# Mutational analysis of a nanobody against an Apiospora protein

The target was the fungal N-terminal domain-containing protein from Apiospora.

Target sequence, possibly a single domain: MAAEVGLAASVAGLLSLGIQLTSGITSFLDALENRQDELESARRQNVALTAALATIKTARFQNQQHNYAIIQSTQSCEAELRAVESLLAELANCDTSTWQKRLKNKKQKFSYAFDRKKVQLLVHRLQNANEILQLTISGLGL

Starting nanobody, numbered sequentially along the chain: QVQLVESGGGLVQPGRSLRLSCAASGYTISLFPVAWYRQAPGKQRELVASINRDGNTSYADSVKGRFTISRDNGKNTVYLQMNSLKPEDTAVYYCNVWVFDYWGQGTQVTVSS

Structure prediction before any mutation:
């Protein structure tokens, strides 16, 4: 059985992107003072995703069974995370005065006008990623 | 793995110019805001210039009119053009990508007679 990308490479790509994004989402949410339900949902999903990625990162794949379905689920999760990356980039696209504020006072939070629909879509994509990742974890016997 | 590599620093006389580069690998630099910071010995790191995803720029007052930040998405690189350099510009210069905590090793700029 030949796949375009092997399981180890697929998992490494997923981990690299996922760890980066979960860290970025945490930083983004921590900077906001808003307590909207959508933001709280995004935080819960991000925490779950962080924990799931940590489980995979510490796992060993030597002599584990591999099949095409596990590779496909890993790649599908990565695709959802690429959509999350794009949404995060749009949400985090603030003017440079916000950057200066954060550097002068790391504890200072700011009220952010955000596109509620984009946050809802972020939550949806995070939920999808989490669901797929749980299937991947189960397939890896973790 | 994400890497940011700063380059282009050096020792120059006051009034001269340098162009710093921040090259990214393992990451698409155009998606998120990018900023240049500098840190002189014994001082806190300070924001020098930034460029957001839309290409909007901002500058510290001390460098306005002298420094220009720009981005070449085809080369996955952000630049800092530094003109009319002053001894006060002496520092290690770093680039950083918001909302991540990625920093390069920095590039030394020394402005001295």
């Amino acid at each position: 059985m030949a796949a375009e990308v092997g399981l180890a490479a697929s998992v490494a790509g997923l981990l690299s992107l996922g760890i980066q994004l979960t860290s970025g989402i945490t930083s983004f949410l921590d900077a906001l003072e808003n307590r909207q339900d959508e933001l709280e949902s995004a935080r819960r999903q991000n925490v779950a995703l962080t924990a799931a990625l940590a489980t995979i990162k510490t796992a060993r794949f030597q002599n584990q069974q591999h099949n095409y379905a596990i590779i496909q689920s890993t790649q599908s999760c990565e695709a959802e995370l690429r959509a999350v990356e794009s949404l995060l980039a749009e949400l985090a696209n603030c003017d440079t005065s916000t950057w200066q504020k954060r550097l002068k006072n790391k504890k200072q939070k700011f009220s952010y006008a955000f596109d509620r629909k984009k946050v809802q879509l972020l939550v949806h994509r995070l939920q999808n990623a989490n669901e797929i990742l749980q299937l991947t974890i189960s397939g890896l016997g973790l | 793995q994400v890497q940011l590599v700063e380059s282009g620093g050096g020792l120059v006389q006051p009034g001269r110019s340098l162009r710093l580069s921040c090259a990214a690998s393992g990451y698409t630099i155009s998606l998120f805001p990018v900023a240049w910071y500098r840190q002189a010995p014994g001082k806190q790191r300070e924001l020098v210039a930034s460029i957001n995803r839309d290409g909007n720029t901002s500058y510290a007052d001390s460098v306005k009119g002298r420094f220009t930040i720009s981005r070449d998405n085809g080369k996955n690189t952000v630049y800092l053009q530094m003109n009319s350099l002053k001894p006060e510009d002496t520092a290690v210069y770093y680039c950083n990508v918001w909302v991540f905590d990625y920093w390069g090793q920095g590039t030394q700029v020394t402005v001295s007679s």

All structures and effects on binding were computational predictions, and none was measured.

## The CDR2 flank and CDR1

In round 1, introducing p.Tyr59Thr was predicted to raise binding to the target. Tyr59, in the binder's CDR2, had only grazed target Gln100, and the smaller threonine made no persistent contact. The aromatic ring thus appeared dispensable, although the contacts did not explain the gain. This variant became the template, the design on which further mutations were made.

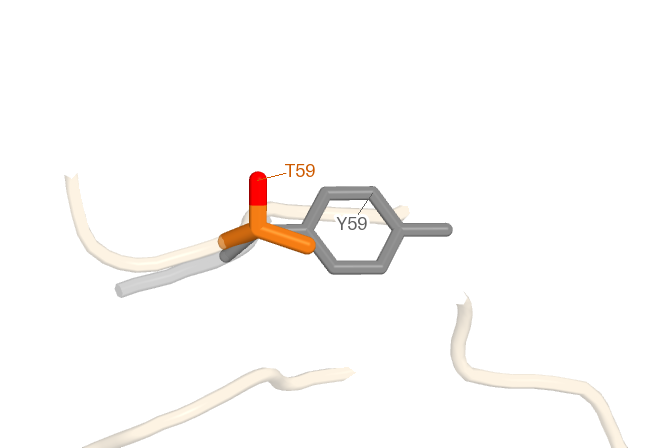
The p.Tyr59Thr site, with the old side chain in gray and the new in orange; target residues, blue in other close-ups, are too distant to be drawn. In every panel, a dashed line is a polar contact in that particular model; the text counts only contacts that most of the models share.

In round 2, p.Leu31Lys/p.Ser58Gly yielded a binder expected to grip the target about as firmly as the template. In CDR1, Leu31 had rested against target Glu85 and Ala89, whereas lysine formed a salt bridge with that glutamate. In CDR2, replacing Ser58 with glycine left only a glancing contact with target Thr96. Exposed salt bridges often add little because both charges must shed water, but opposing effects could also have cancelled. Neither mutation was kept.

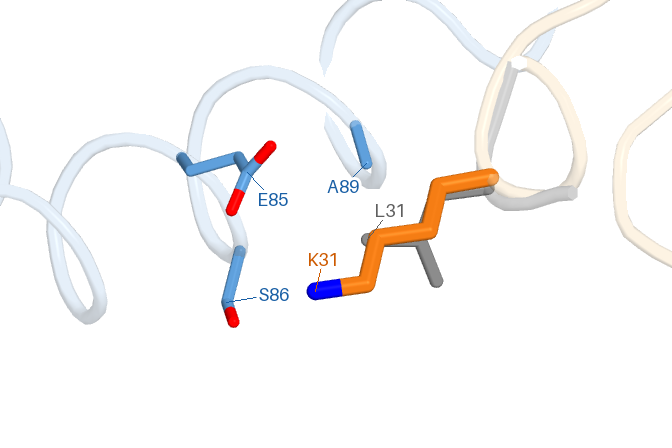
The p.Leu31Lys mutation beside target Glu85, Ser86 and Ala89.

## The target surface from Glu85 to Asn93

Predicted binding after p.Arg53Met, in round 3, was far weaker. Arg53 of CDR2 had lain against target Asn93, and with methionine the binder could not be placed reliably. Methionine preserves a long, flexible chain but lacks the charged guanidinium group, suggesting that arginine's charge or hydrogen-bonding capacity mattered. The template was retained.

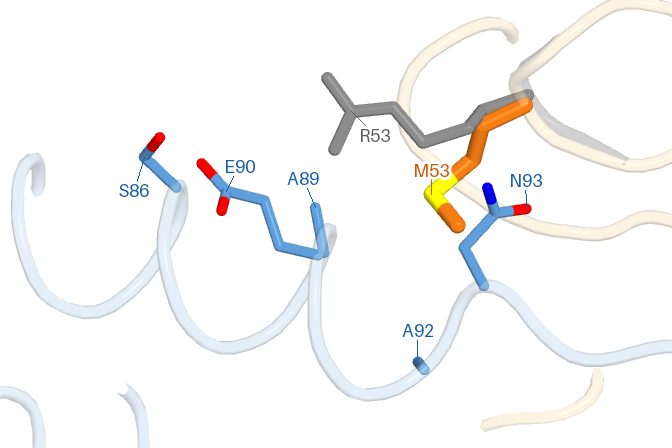
The p.Arg53Met variant laid onto the template's pose, near target Ala89, Glu90 and Asn93.

The p.Phe32Ile/p.Asn52Leu variant of round 4, modelled with the target, was seemingly a much weaker binder. Phe32 of CDR1 had covered target Glu85, Leu88 and Ala89, while Asn52 of CDR2 had hydrogen-bonded to target Asn93. No dependable complex emerged, and the pair was discarded. Isoleucine lacks the ring's broad face and leucine cannot make the amide's hydrogen bond, so either could have been responsible.

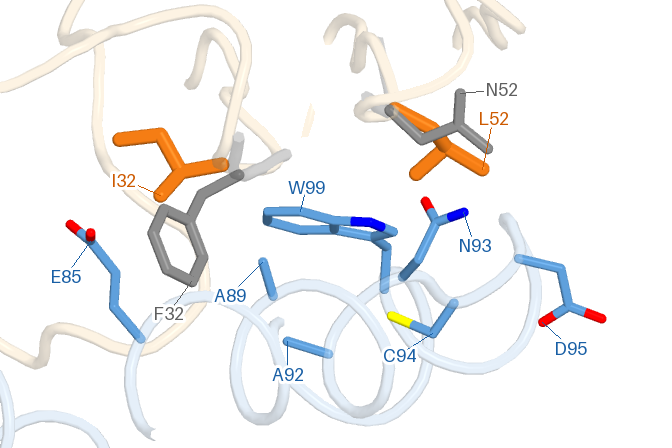
The p.Phe32Ile/p.Asn52Leu mutations on the template's pose, with target Glu85, Ala89, Asn93 and Trp99.

In round 5, the p.Phe32Met/p.Trp98Tyr variant looked, in prediction, like a far worse binder than the template. It removed the Phe32 ring from the target helix and shrank Trp98 of CDR3, which had contacted target Ala92 and Arg102. Its placement was too uncertain to assign new contacts. Lost aromatic surface at either site was a plausible cause, and the variant was set aside.

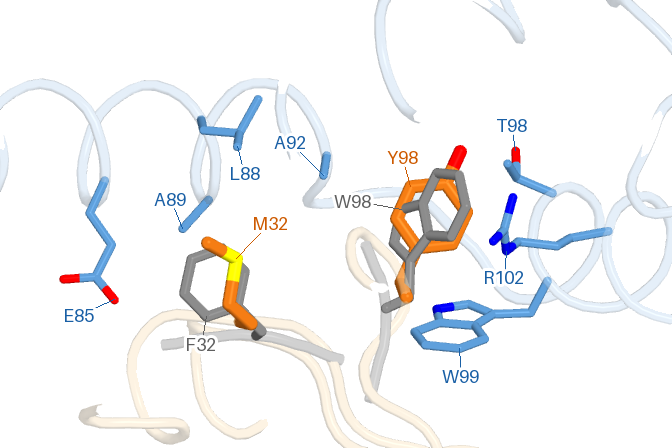
The p.Phe32Met/p.Trp98Tyr mutations among target Glu85, Leu88, Ala92 and Arg102.

## Contacts spanning the CDR loops

Introducing p.Phe32Glu/p.Arg53Tyr/p.Asp101Glu/p.Tyr102Arg in round 6 was predicted to lower binding sharply. Besides altering the Phe32 and Arg53 contacts, it replaced Tyr102 of CDR3, a hydrogen-bond partner of target Gln20; the binder's Asp101 had no stable partner. A glutamate at position 32 might have been repelled by target Glu85, but without a credible bound arrangement this remained conjecture. The template stood.

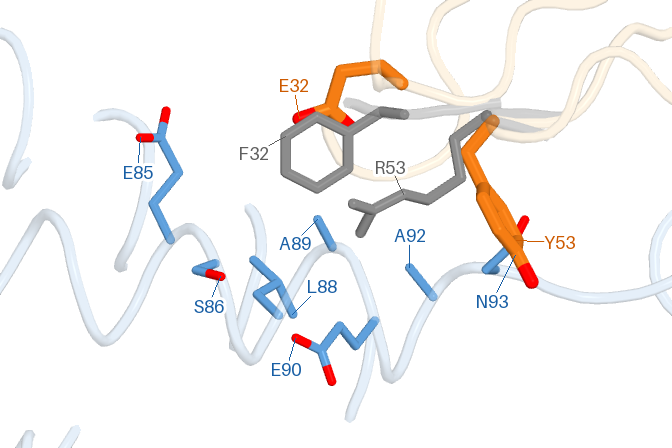
The p.Phe32Glu/p.Arg53Tyr mutations overlaid on the template's pose, near target Glu85, Leu88 and Asn93.

In round 7, p.Arg53Tyr/p.Asp54Leu/p.Ser58Tyr/p.Phe100Met yielded a binder computed to hold the target far less firmly. In the template, Arg53 and Asp54 had engaged target Asn93, the latter by a hydrogen bond, and Ser58 had met target Thr96. Phe100 of CDR3 had nestled among target Gln20, Leu21, Gly24 and Leu88. The variant had no well-defined position and was dropped. More hydrophobic CDR2 side chains may have suited this polar patch poorly, though individual effects were inseparable.

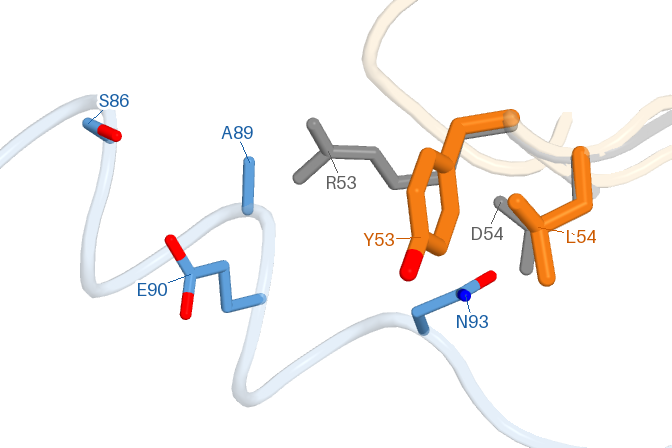
The p.Arg53Tyr/p.Asp54Leu mutations on the template's pose, beside target Glu90 and Asn93.

Modelled binding after p.Pro33Ala/p.Arg53Gly, in round 8, was much weaker. Pro33 of CDR1 had leaned on target Trp99, and Arg53 on target Asn93; the contacts of their replacements could not be established. Both mutations remove side-chain surface and free the backbone, which may have loosened the loops. Neither was carried forward.

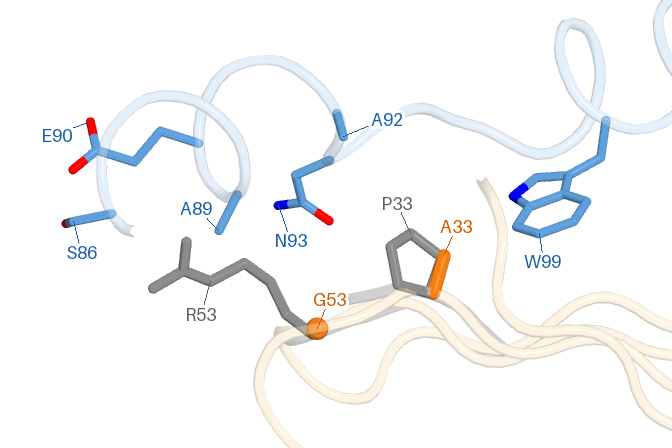
The p.Pro33Ala/p.Arg53Gly mutations superposed on the template's pose, with target Asn93 and Trp99.

The p.Pro33Leu/p.Ala35Trp/p.Val99Met/p.Asp101Gln variant of round 9 appeared, when modelled, to bind far more weakly. The compact Pro33 and Ala35 had both adjoined target Trp99, and Val99 of CDR3 had fitted against target Gly24, Phe28 and Leu88. The binder's Asp101 had made no lasting contact. Enlarging the packed residues could have crowded the interface, but no trustworthy complex was available to confirm this. The template was unchanged.

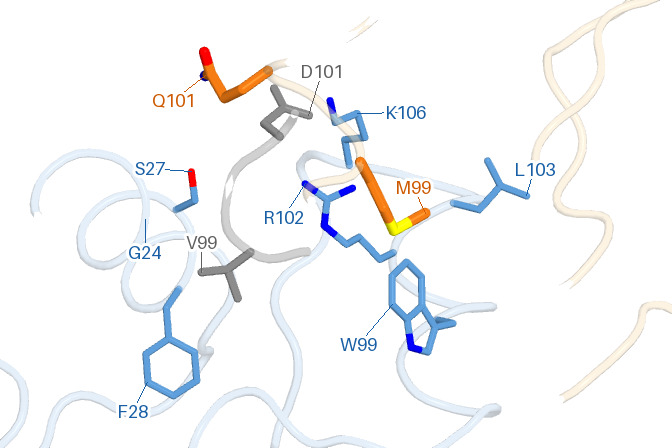
The p.Val99Met/p.Asp101Gln mutations on the template's pose, near target Gly24, Phe28 and Arg102.

In round 10, the p.Asn52Asp/p.Phe100Leu/p.Asp101Tyr/p.Tyr102Leu variant looked like a much poorer binder than the template in the prediction. It placed a charge where Asn52 had bonded to target Asn93, removed the CDR3 rings that contacted target Gln20, and enlarged the unengaged Asp101. Its binding mode was unresolved, leaving changes in either loop as possible causes, and it was not pursued.

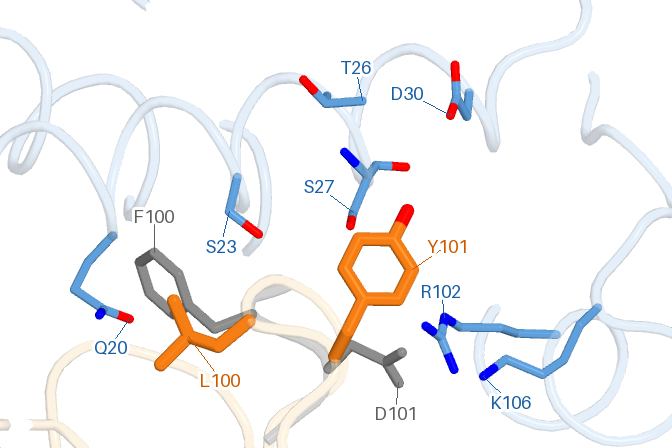
The p.Phe100Leu/p.Asp101Tyr mutations laid onto the template's pose, with target Gln20, Ser23, Ser27 and Lys106.

Introducing p.Tyr27Arg/p.Leu31Tyr/p.Phe32Met/p.Ser50Ile in round 11 was expected to reduce binding greatly. Tyr27 of CDR1 had hydrogen-bonded to target Glu85, against which the binder's Leu31 and Phe32 also lay, while Ser50 of CDR2 had touched target Trp99. The variant could not be positioned with confidence and was discarded. Remodelling so much of CDR1 may have spoiled its fit to the helix.

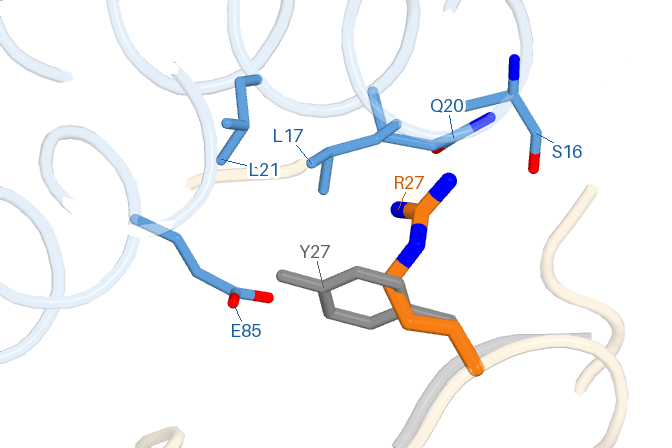
The p.Tyr27Arg mutation on the template's pose, near target Leu17, Gln20 and Glu85.

## Binder positions 53 and 32

In round 12, p.Arg53Tyr alone yielded a binder predicted to grip far less firmly than the template. The arginine's contact with target Asn93 gave way to an uncertain placement, and the mutation was rejected. As with methionine, uncharged bulk seemed no substitute for arginine. This mutation could have sufficed for the losses in rounds 6 and 7, which therefore said little about its companions.

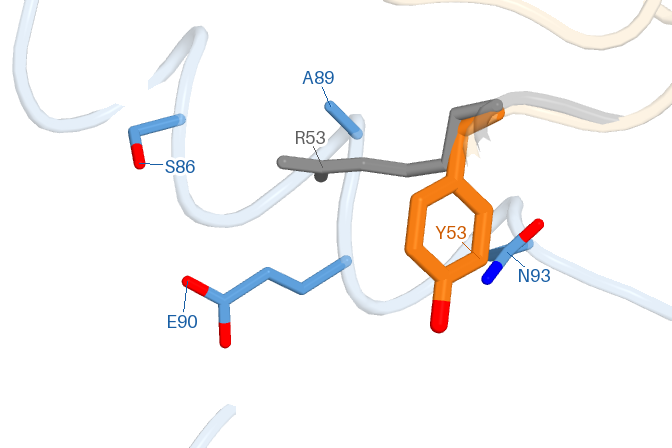
The p.Arg53Tyr variant overlaid on the template's pose, beside target Ser86, Ala89, Glu90 and Asn93.

Computed binding after p.Phe32Asn, in round 13, was far weaker. The phenyl ring had spanned target Glu85, Leu88 and Ala89, whereas the small, polar amide supported no convincing complex. This suggested a need for a broad hydrophobic face, consistent with the earlier combinations containing isoleucine, methionine or glutamate here. Phe32 stayed in the template.

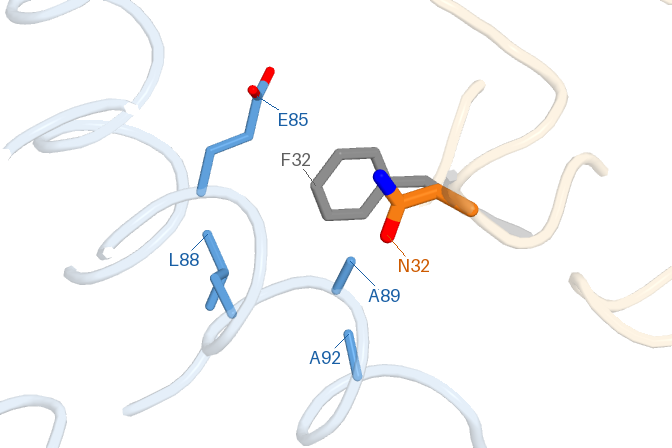
The p.Phe32Asn variant on the template's pose, with target Glu85, Leu88, Ala89 and Ala92.

## The region around target Trp99 and the interface rim

The p.Ser50Ile/p.Trp98Pro variant of round 14, modelled in complex, was seemingly a stronger binder. Ile50 kept the serine's contact with target Trp99 and also reached target Phe110. Pro98 met the same phenylalanine, giving up the tryptophan's contacts with target Ala92 and Arg102. Elsewhere, framework Leu47 gained target Phe110, and the binder's Val99 exchanged target Gly24 for target Ala92. Contacts of Phe32 with target Glu85 and of Ala35 with target Trp99 were lost.

A hydrophobic cluster around target Phe110 probably outweighed these losses, although neither mutation could be credited alone. Ile50 had also been present in round 11, showing that an unfavorable combination need not condemn each member. The variant became the template.

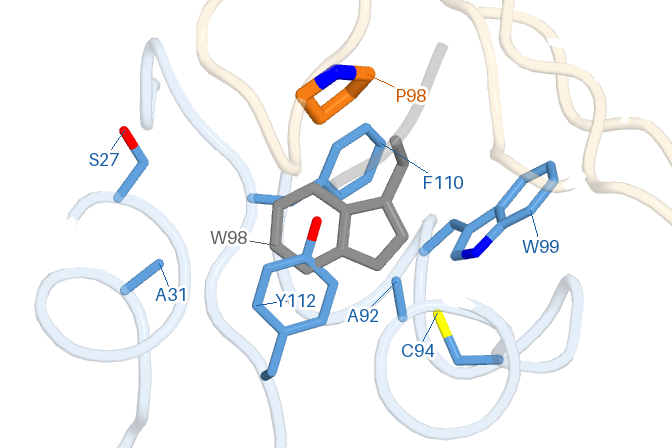
The p.Trp98Pro mutation among target Ala92, Trp99, Phe110 and Tyr112.

In round 15, the p.Thr28Asp/p.Leu31Pro/p.Asn56Ser/p.Tyr102Ser variant looked like a better binder than the template by prediction. Pro31 traded the leucine's packing against target Glu85 and Ala89 for a backbone hydrogen bond to target Asn93. Position 28 of CDR1 remained unengaged, position 56 of CDR2 still only brushed target Thr96, and Ser102 lacked the tyrosine's hydrogen bond to target Gln20.

The binder's Gln1, Phe32 and Pro33 gained contacts with target Ile19, Glu85 and Asn93, respectively, while Asp54 lost its bond to target Asn93. Proline may have settled CDR1 into a better-fitting shape, but its effect was not isolated. All four mutations entered the template.

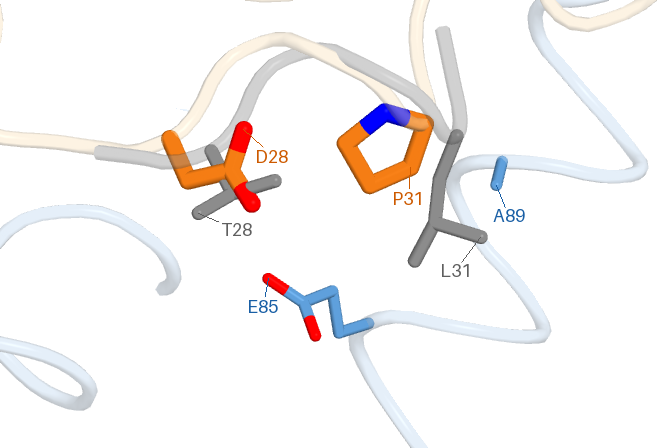
The p.Thr28Asp/p.Leu31Pro mutations with target Glu85 and Ala89.

Introducing p.Ile50Ser/p.Pro98Ala in round 16 was predicted to lower binding steeply. In the template, Ile50 had lain against target Trp99 and Pro98 against target Phe110; their smaller replacements gave no reliable complex. Serine had been tolerated alongside the binder's original Trp98, so the loss might have reflected alanine at position 98 or reduced nonpolar surface at both sites. The template was kept.

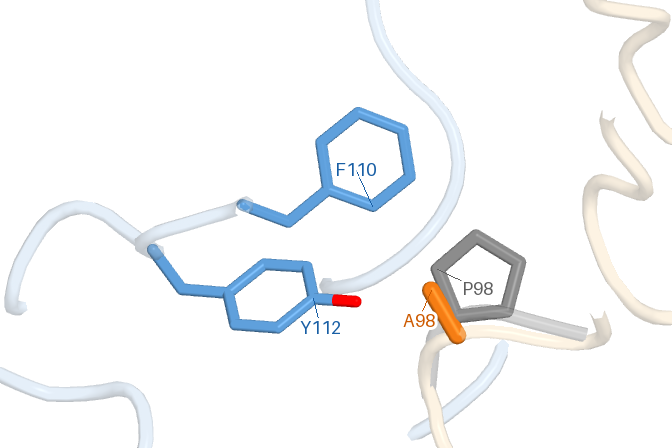
The p.Pro98Ala mutation on the template's pose, beside target Phe110 and Tyr112.

## The interface as a whole

The best design was that of round 15, carrying p.Thr28Asp/p.Leu31Pro/p.Ser50Ile/p.Asn56Ser/p.Tyr59Thr/p.Trp98Pro/p.Tyr102Ser. It was predicted to bind far better than the starting nanobody, with a confidently modelled interface.

Final sequence: QVQLVESGGGLVQPGRSLRLSCAASGYDISPFPVAWYRQAPGKQRELVAIINRDGSTSTADSVKGRFTISRDNGKNTVYLQMNSLKPEDTAVYYCNVPVFDSWGQGTQVTVSS

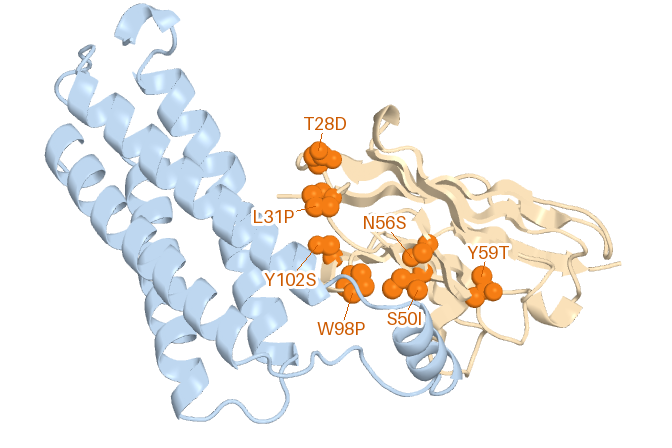
The final complex, with the target in pale blue, the binder in pale orange and side chains differing from the start as orange spheres.

The predictions most clearly favored two binder residues: an aromatic Phe32 against target Glu85, Leu88 and Ala89, and Arg53 beside target Asn93. They also favored nonpolar Ile50 and Pro98, as a pair, against target Trp99 and Phe110, and threonine over tyrosine at position 59.

Support for other positions came only from combined mutations and modelled contacts. It pointed to prolines at 31 and 33 near target Asn93, a hydrogen-bonding Asn52 near target Cys94 and Trp99, and Tyr27 bonded to target Glu85. In CDR3, hydrophobic Val99 lay against target Phe28 and Leu88, and Phe100 against target Gln20 and Gly24. Binder positions 28, 56 and 102 appeared more permissive.

The predictions argued against replacing Phe32 or Arg53, against shrinking positions 50 and 98 together and, less certainly, against adding bulk at the closely packed binder positions 33, 35 and 99.